# A nanobody against the helical face of a RelE/ParE family toxin

The nanobody covered a mostly helical surface, edged by a short strand, on a type II toxin-antitoxin system RelE/ParE family toxin from Eggerthellaceae. Aliphatic side chains and tyrosines lay there among glutamates and arginines. Every structure described here, like every gain, loss or tie, was computed rather than measured.

Target: MLAPLYRPRAAYDLESIVIYLGEVQKVPKSARKVYDSIVEAIDHLCKTPELGRPFADERLSHQGYRSWLVSPYRIFYSFNSENLIVWRIIHTRQDIDDFAFIDIDD

Starting nanobody: EVQLVESGGGLVQPGGSLRLSCAASGFFLLFFSMSWVRQAPGKGLEWIGRIWLTGQTDYNPSLKSLVTISRDNSKNTLYLQMNSLRAEDTATYYCARVRLRPNRYLYWGQGTTVTVSS

This is the structural model for those sequences.
């Protein structure tokens, strides 16, 4: 069972989601449900990391990146023998390219 | 209305241990990264550590072996466990709600005072 490791950008993504729902949109119970769903999905992936979908783009797939849908968000991750590495948590309406995984603000 | 209330301070002997509490109201503590900071008399603020909303922690390297930050979601409360206390740990201890990015929303408690003395 892998241990989750959130990159700083993924933690920022999650923070932005829960602040938007809980404080900007004033729906804190919905924010809690979204938070719990994302964390539960990550825990599930830690048990079976191969569940996520490899990218159609060969550059991303070759580097081992995968994604998992927790509607309306998508978790972008990779894994090694010890960790499930969470790179981004992004709303599905956003367009994702290779540069989305470059963490320039570590 | 966001409110943070620290408690658990007091007089403690050198070598002792103490657990401080930070009760949060007006928001779900789970959703936010939280920090502990302290200010010794006549000194500036010193960062102790942080628990990220993900549950991950990081600490001031000089204090890392002496402190542990945790939280209890059912009580909406943040904790700071301090061990092997020394006279230089005498300070007022504050908890703070931290915005990671793109901006910083900091809410501070009133602080709780720890005095380490024989």
């Amino acid at each position: 069972m892998l241990a989750p490791l959130y990159r700083p950008r993924a933690a920022y993504d999650l923070e932005s989601i829960v602040i938007y729902l809980g404080e900007v949109q004033k729906v804190p119970k919905s924010a809690r449900k979204v938070y719990d769903s994302i964390v539960e999905a990550i825990d599930h992936l830690c048990k079976t990391p191969e569940l996520g979908r490899p990218f159609a783009d060969e550059r991303l797939s070759h580097q081992g990146y995968r994604s998992w849908l927790v509607s309306p968000y998508r978790i972008f991750y990779s894994f090694n023998s010890e960790n499930l590495i969470v790179w981004r948590i992004i709303h599905t309406r956003q367009d994702i390219d290779d540069f989305a995984f470059i963490d320039i603000d570590d | 209305e966001v409110q943070l209330v620290e408690s658990g301070g007091g007089l403690v002997q050198p070598g002792g241990s103490l657990r401080l509490s930070c009760a949060a109201s007006g928001f779900f503590l789970l959703f936010f990264s939280m920090s502990w900071v302290r200010q010794a008399p006549g000194k500036g603020l010193e960062w102790i550590g942080r628990i990220w909303l993900t549950g991950q922690t990081d600490y001031n390297p000089s204090l890392k072996s002496l402190v542990t930050i945790s939280r209890d979601n059912s009580k909406n409360t943040l904790y700071l466990q301090m061990n092997s206390l020394r006279a230089e740990d005498t300070a007022t201890y504050y908890c703070a709600r931290v915005r990671l990015r793109p901006n910083r929303y900091l809410y501070w408690g009133q602080g709780t005072t720890v005095t380490v003395s024989s």

Numbering runs sequentially along each chain, without an antibody scheme. In the starting model, the binder's CDR1 lay against target Val18, Ile19, Arg32 and Tyr35. CDR2 reached from target Tyr6 on the strand to Ala11 and Leu14, while CDR3 covered target Tyr12 and paired arginines with Glu15 and Glu23. Each mutant was built on, and compared with, the best sequence so far, called the working design.

## Mutant 1: R99H

R99H appeared to impair predicted binding. Binder Arg99, in CDR3, had formed a salt bridge with target Glu15 and rested against Ile19. Histidine is shorter and mostly uncharged, so it probably could not sustain that pairing, although the mutant gave no reliable model to inspect.

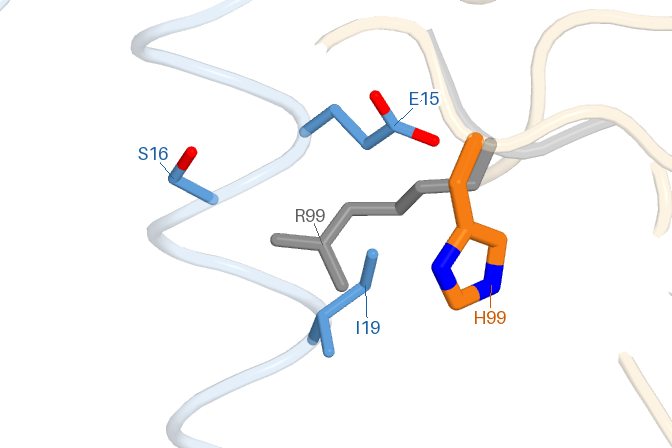
R99H beside target Glu15, Ser16 and Ile19, with the old side chain gray, the new one orange and target residues blue. Here and below, any dashes link polar atoms that lie close in one sampled model; some don't hold up in repeat predictions, and the text doesn't count them.

## Mutant 2: V98K

With V98K applied, binding was predicted to fall. Binder Val98, in CDR3, had only grazed target Glu15, and the mutant could not be placed with confidence. The contacts did not explain the loss; perhaps the branched valine helped shape the loop.

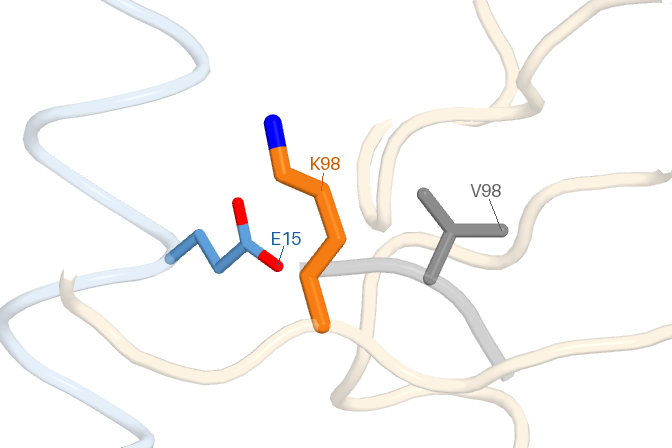
V98K next to target Glu15.

## Mutant 3: F31Y/L100N

With F31Y/L100N in place, the nanobody was expected to bind less well, and its position became uncertain. Binder Phe31 had nestled among target Val18, Ala31, Arg32 and Tyr35, while binder Leu100 had covered target Ala11, Tyr12 and Glu15. Both replacements brought polar groups into largely nonpolar packing, and either could have been responsible.

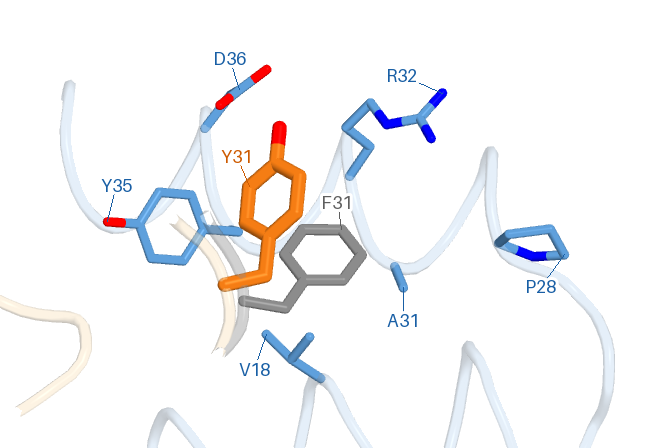
F31Y among target Val18, Ala31, Arg32 and Tyr35.

## Mutant 4: R97G/L100I

Taken as a pair, R97G/L100I appeared to disfavor computed binding, leaving no dependable complex. Glycine removed the side chain that had linked binder Arg97 to target Glu23 by a salt bridge. Isoleucine at binder position 100 stayed hydrophobic but branched nearer the backbone, possibly fitting target Ala11 and Tyr12 less well. The two effects could not be separated.

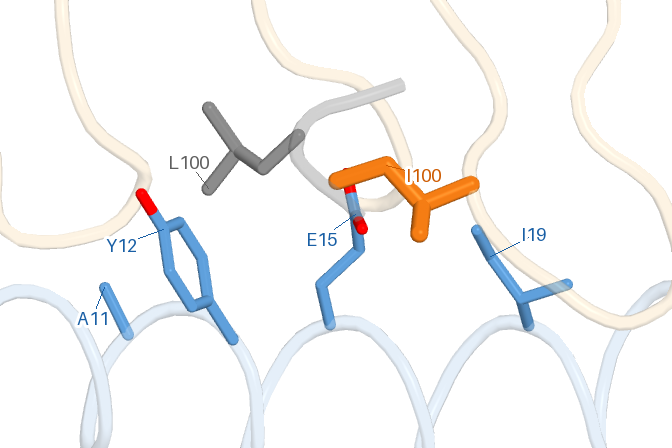
L100I laid onto the earlier design's pose, with target Ala11, Tyr12, Glu15 and Ile19.

## Mutant 5: F32R

Predicted binding after F32R was weaker. Binder Phe32, in CDR1, had leaned on target Ile19 and Glu23. An arginine might have paired with the glutamate, but no convincing arrangement emerged, which suggested that nonpolar cover for Ile19 mattered more than an extra charge.

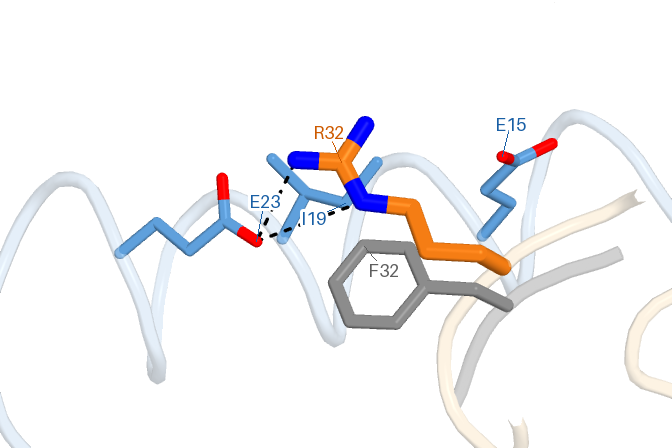
F32R near target Glu15, Ile19 and Glu23.

## Mutant 6: L30D

L30D appeared to improve predicted binding greatly, and this mutant became the working design. Binder Leu30, in CDR1, had simply lain against target Arg32 and Tyr35. Aspartate kept the tyrosine contact, added a backbone hydrogen bond to it and formed a salt bridge with Arg32. These gains presumably outweighed the like charge of nearby target Asp36. Binder Phe28 left target Pro28 and now lay against Arg32.

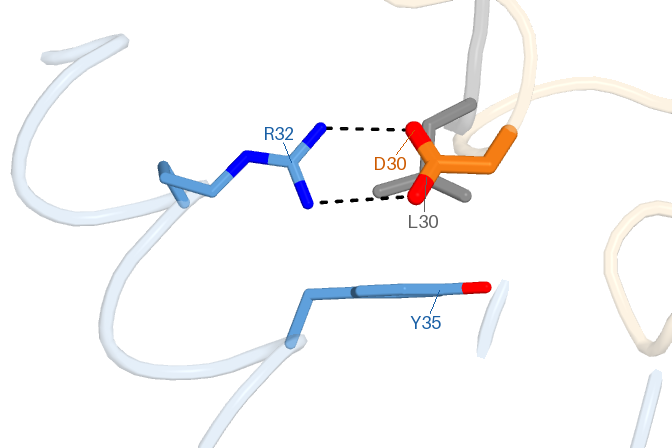
L30D with target Arg32 and Tyr35.

## Mutant 7: F28D

With F28D applied, modelled binding was sharply reduced. Binder position 28 traded ring packing against target Arg32 for a salt bridge to it, and binder Gln56 picked up target Leu5. Those contacts did not account for so large a loss. Since binder Asp30 already engaged that arginine, another carboxylate may have cost more in desolvation than it returned.

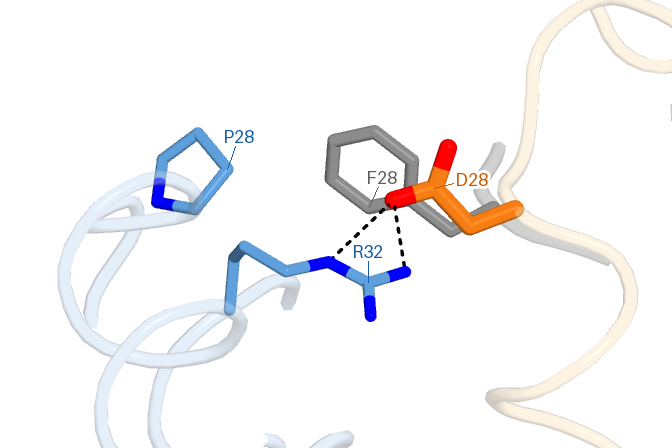
F28D near target Pro28 and Arg32.

## Mutant 8: F31I/R97N

With F31I/R97N in place, the nanobody was predicted to bind far worse and found no trustworthy pose. Isoleucine put a beta-branched side chain where the binder's ring had fitted between target Val18 and Tyr35. Asparagine, short and neutral, could not reproduce the salt bridge from binder Arg97 to target Glu23. Either change might have done the damage.

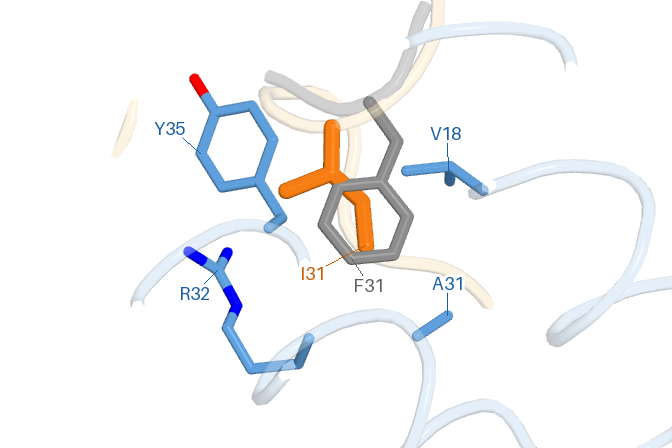
F31I among target Val18, Ala31, Arg32 and Tyr35.

## Mutant 9: F31V/F32L

Computed binding after F31V/F32L was much weaker, and the complex was poorly defined. The adjacent CDR1 rings had together covered target Val18, Ile19, Ala31, Arg32 and Tyr35. Shrinking both at once may have left this patch underfilled, even though both new residues were hydrophobic.

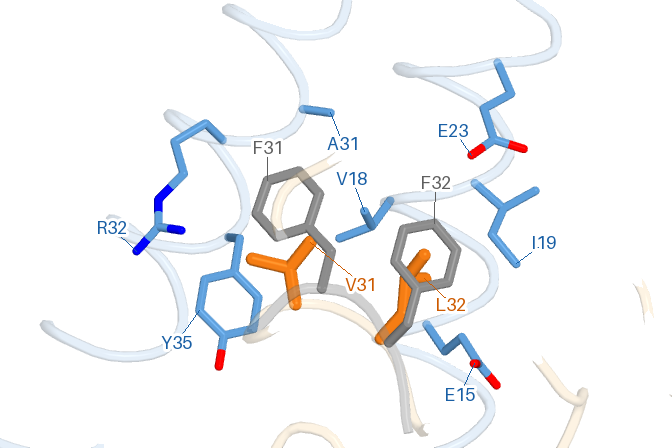
F31V/F32L with target Val18, Ile19, Ala31, Arg32 and Tyr35.

## Mutant 10: L100Q

Taken on its own, L100Q strongly disfavored predicted binding. Glutamine at this CDR3 position still touched target Tyr12 and Glu15 and hydrogen-bonded to the latter, but the leucine's contact with target Ala11 and the backbone hydrogen bond to Glu15 were gone. A polar amide seemed a poor substitute for hydrocarbon against this helix.

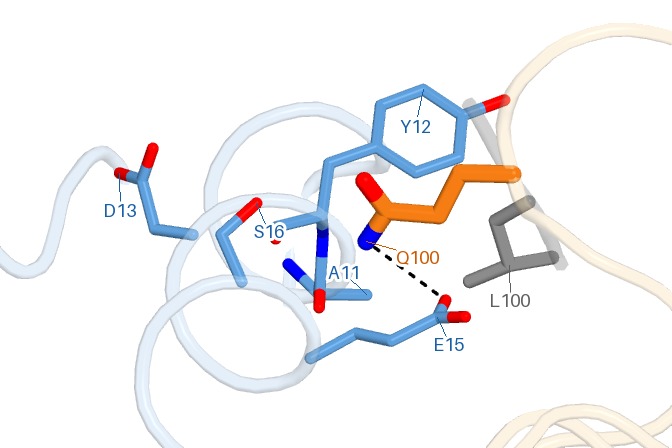
L100Q against target Ala11, Tyr12 and Glu15.

## Mutant 11: F28Q

F28Q appeared to impair modelled binding severely. Binder Phe28 had rested on target Arg32, which glutamine hardly reached. Together with the aspartate result, this suggested that a large nonpolar side chain served better here than a polar one, whether by covering the arginine or by supporting CDR1.

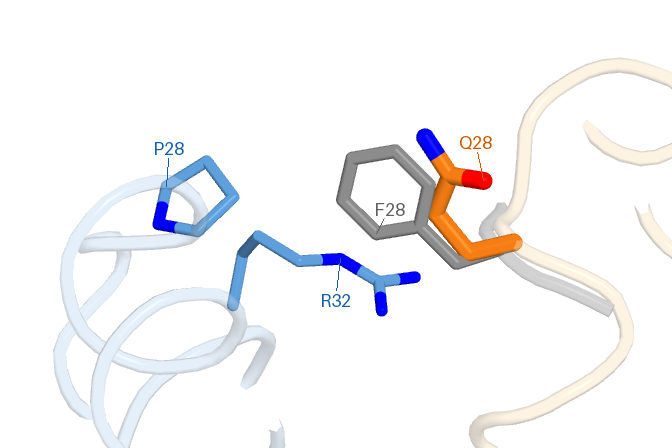
F28Q near target Pro28 and Arg32.

## Mutant 12: T54V/R101I

With T54V/R101I applied, predicted binding was enhanced, and both replacements were carried forward. In CDR2, Val54 kept target Tyr6 but lost Ala11. In CDR3, Ile101 kept target Tyr12, gained Pro8 and removed a positive charge from beside Arg9. Relief of repulsion was a possible reason, but neither replacement was tested alone here.

The surrounding packing also shifted. Binder Leu53 gained target Tyr35, and binder Arg99 gained Tyr12 and Glu15, while binder Phe28, Asp30 and Leu100 stopped packing against target Arg32, Tyr35 and Tyr12, respectively.

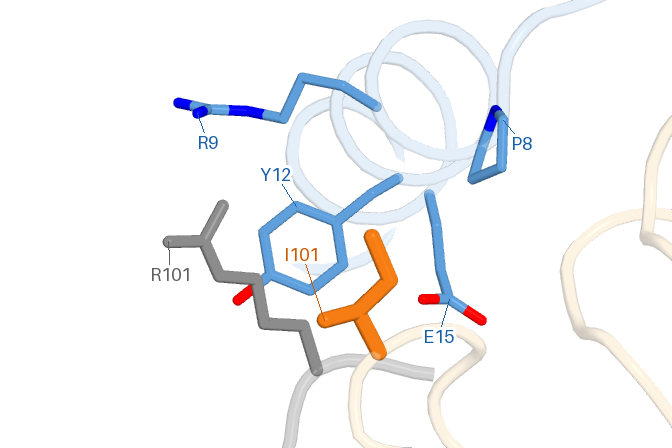
R101I with target Pro8, Arg9, Tyr12 and Glu15.

## Mutant 13: D30Y/S33D

With D30Y/S33D in place, the nanobody was expected to bind much more poorly, and no reliable pose remained. Tyrosine gave up the salt bridge from binder Asp30 to target Arg32. Binder Ser33 had just brushed target Glu15, so aspartate there risked setting acid against acid. Both CDR1 changes could have hurt.

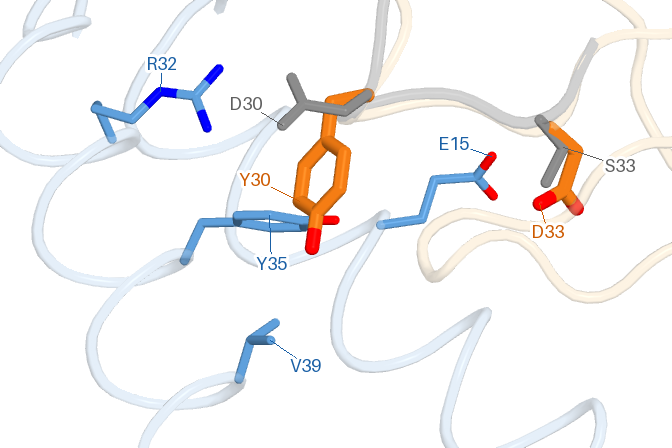
D30Y/S33D laid onto the earlier design's pose, with target Glu15, Arg32 and Tyr35.

## Mutant 14: F31L

Predicted binding after F31L was stronger, and the leucine joined the working design. It kept the ring's contacts with target Val18, Arg32 and Tyr35, though not Ala31. Binder Phe32 now reached target Val18, and binder Ser33 hydrogen-bonded to target Glu15, so the smaller residue may have let CDR1 settle closer. Isoleucine and valine had fared badly here, but both are beta-branched and each had come with a second replacement.

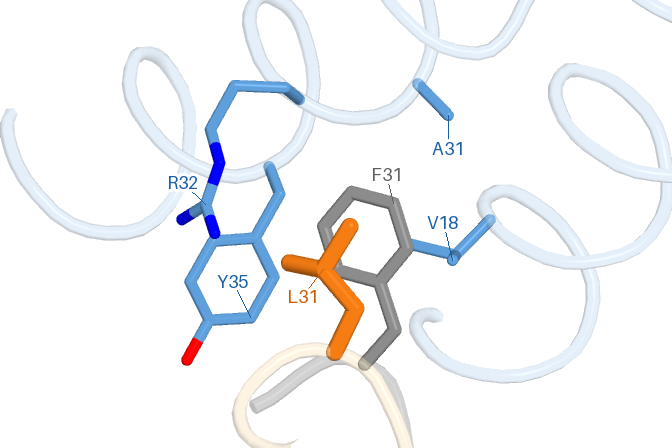
F31L among target Val18, Ala31, Arg32 and Tyr35.

## Mutant 15: I101R

Taken on its own, I101R appeared about neutral for computed binding, so the working design kept Ile101. The restored arginine held target Tyr12 but lost the isoleucine's contacts with Pro8 and Arg9, while contacts elsewhere came and went. Binder position 101 thus seemed tolerant, which cast doubt on charge relief as the explanation for mutant 12.

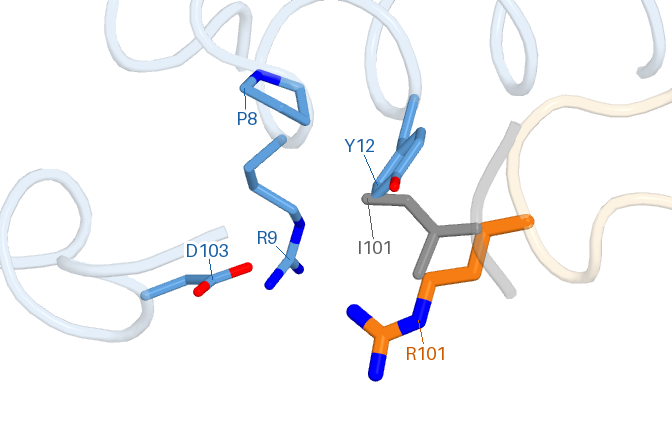
I101R with target Pro8, Arg9, Tyr12 and Asp103.

## Mutant 16: V54T/L106D

V54T/L106D appeared to improve predicted binding, and both replacements were kept. Binder Thr54 regained target Ala11 alongside Tyr6, whereas CDR3 position 106 made no persistent target contact as either leucine or aspartate. Binder Phe28 and Leu31 recovered target Arg32 and Ala31, respectively, but binder Asp30 again neared target Asp36, and losses included the hydrogen bond from binder Ser33. These mixed changes gave no clear explanation, and an indirect effect of Asp106 remained possible.

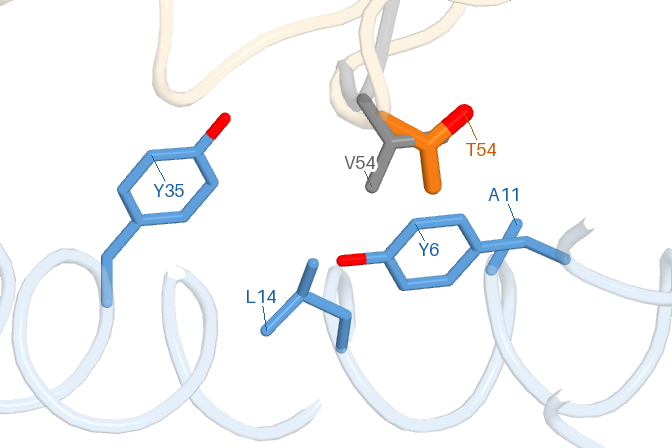
V54T beside target Tyr6, Ala11, Leu14 and Tyr35.

## Mutant 17: L100G

With L100G applied, modelled binding dropped steeply. Glycine preserved the backbone hydrogen bond to target Glu15 but lost all of binder Leu100's packing against target Ala11, Tyr12 and Glu15. As with glutamine, hydrogen bonding apparently could not make up for missing nonpolar contact, and glycine may also have loosened CDR3.

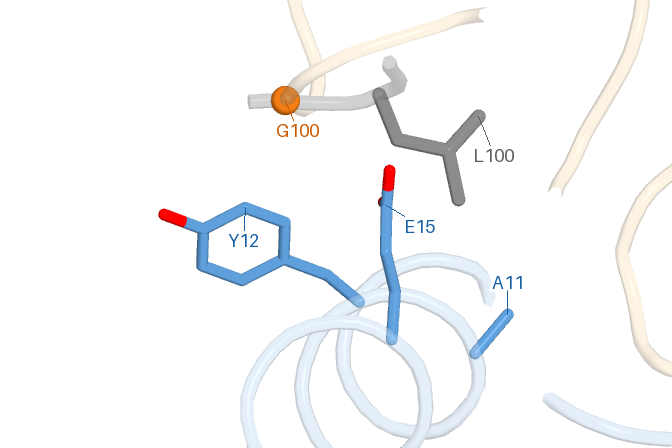
L100G against target Ala11, Tyr12 and Glu15.

## What the target wants from a binder

The best design was mutant 16, which differed from the start by L30D/F31L/R101I/L106D and ranked far above it in predicted binding, with a confidently modelled interface.

Final nanobody: EVQLVESGGGLVQPGGSLRLSCAASGFFLDLFSMSWVRQAPGKGLEWIGRIWLTGQTDYNPSLKSLVTISRDNSKNTLYLQMNSLRAEDTATYYCARVRLIPNRYDYWGQGTTVTVSS

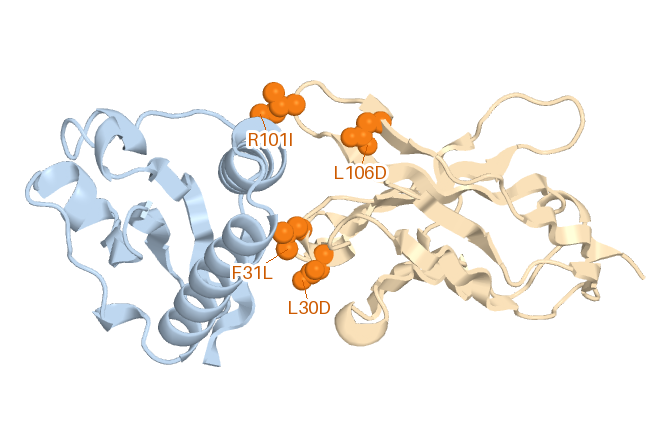
The whole final complex, with the target pale blue, the binder pale orange and side chains that differ from the start as orange spheres.

In CDR1, the predictions favored aspartate at binder position 30, facing target Arg32, with hydrophobic neighbors. These were phenylalanine at 28, leucine at 31 between target Val18 and Tyr35, and phenylalanine at 32 over target Val18 and Ile19.

In CDR3, they favored leucine at 100 against target Ala11, Tyr12 and Glu15, and arginines at 97 and 99. Both arginines finally paired with target Glu23, although Arg97 was never replaced alone. Binder position 101 accepted isoleucine or arginine. In CDR2, Thr54 lay against target Tyr6 and Ala11, while binder Trp52, Leu53 and Gln56 made contacts whose importance went untested.

The predictions disfavored polar replacements at binder positions 28, 32 and 100, removal of the Leu100 side chain, lysine at 98 and histidine at 99. A new salt bridge or hydrogen bond did not guarantee a predicted gain, and the polar replacement that clearly helped, Asp30, was one that initially kept its packing against target Tyr35 as well.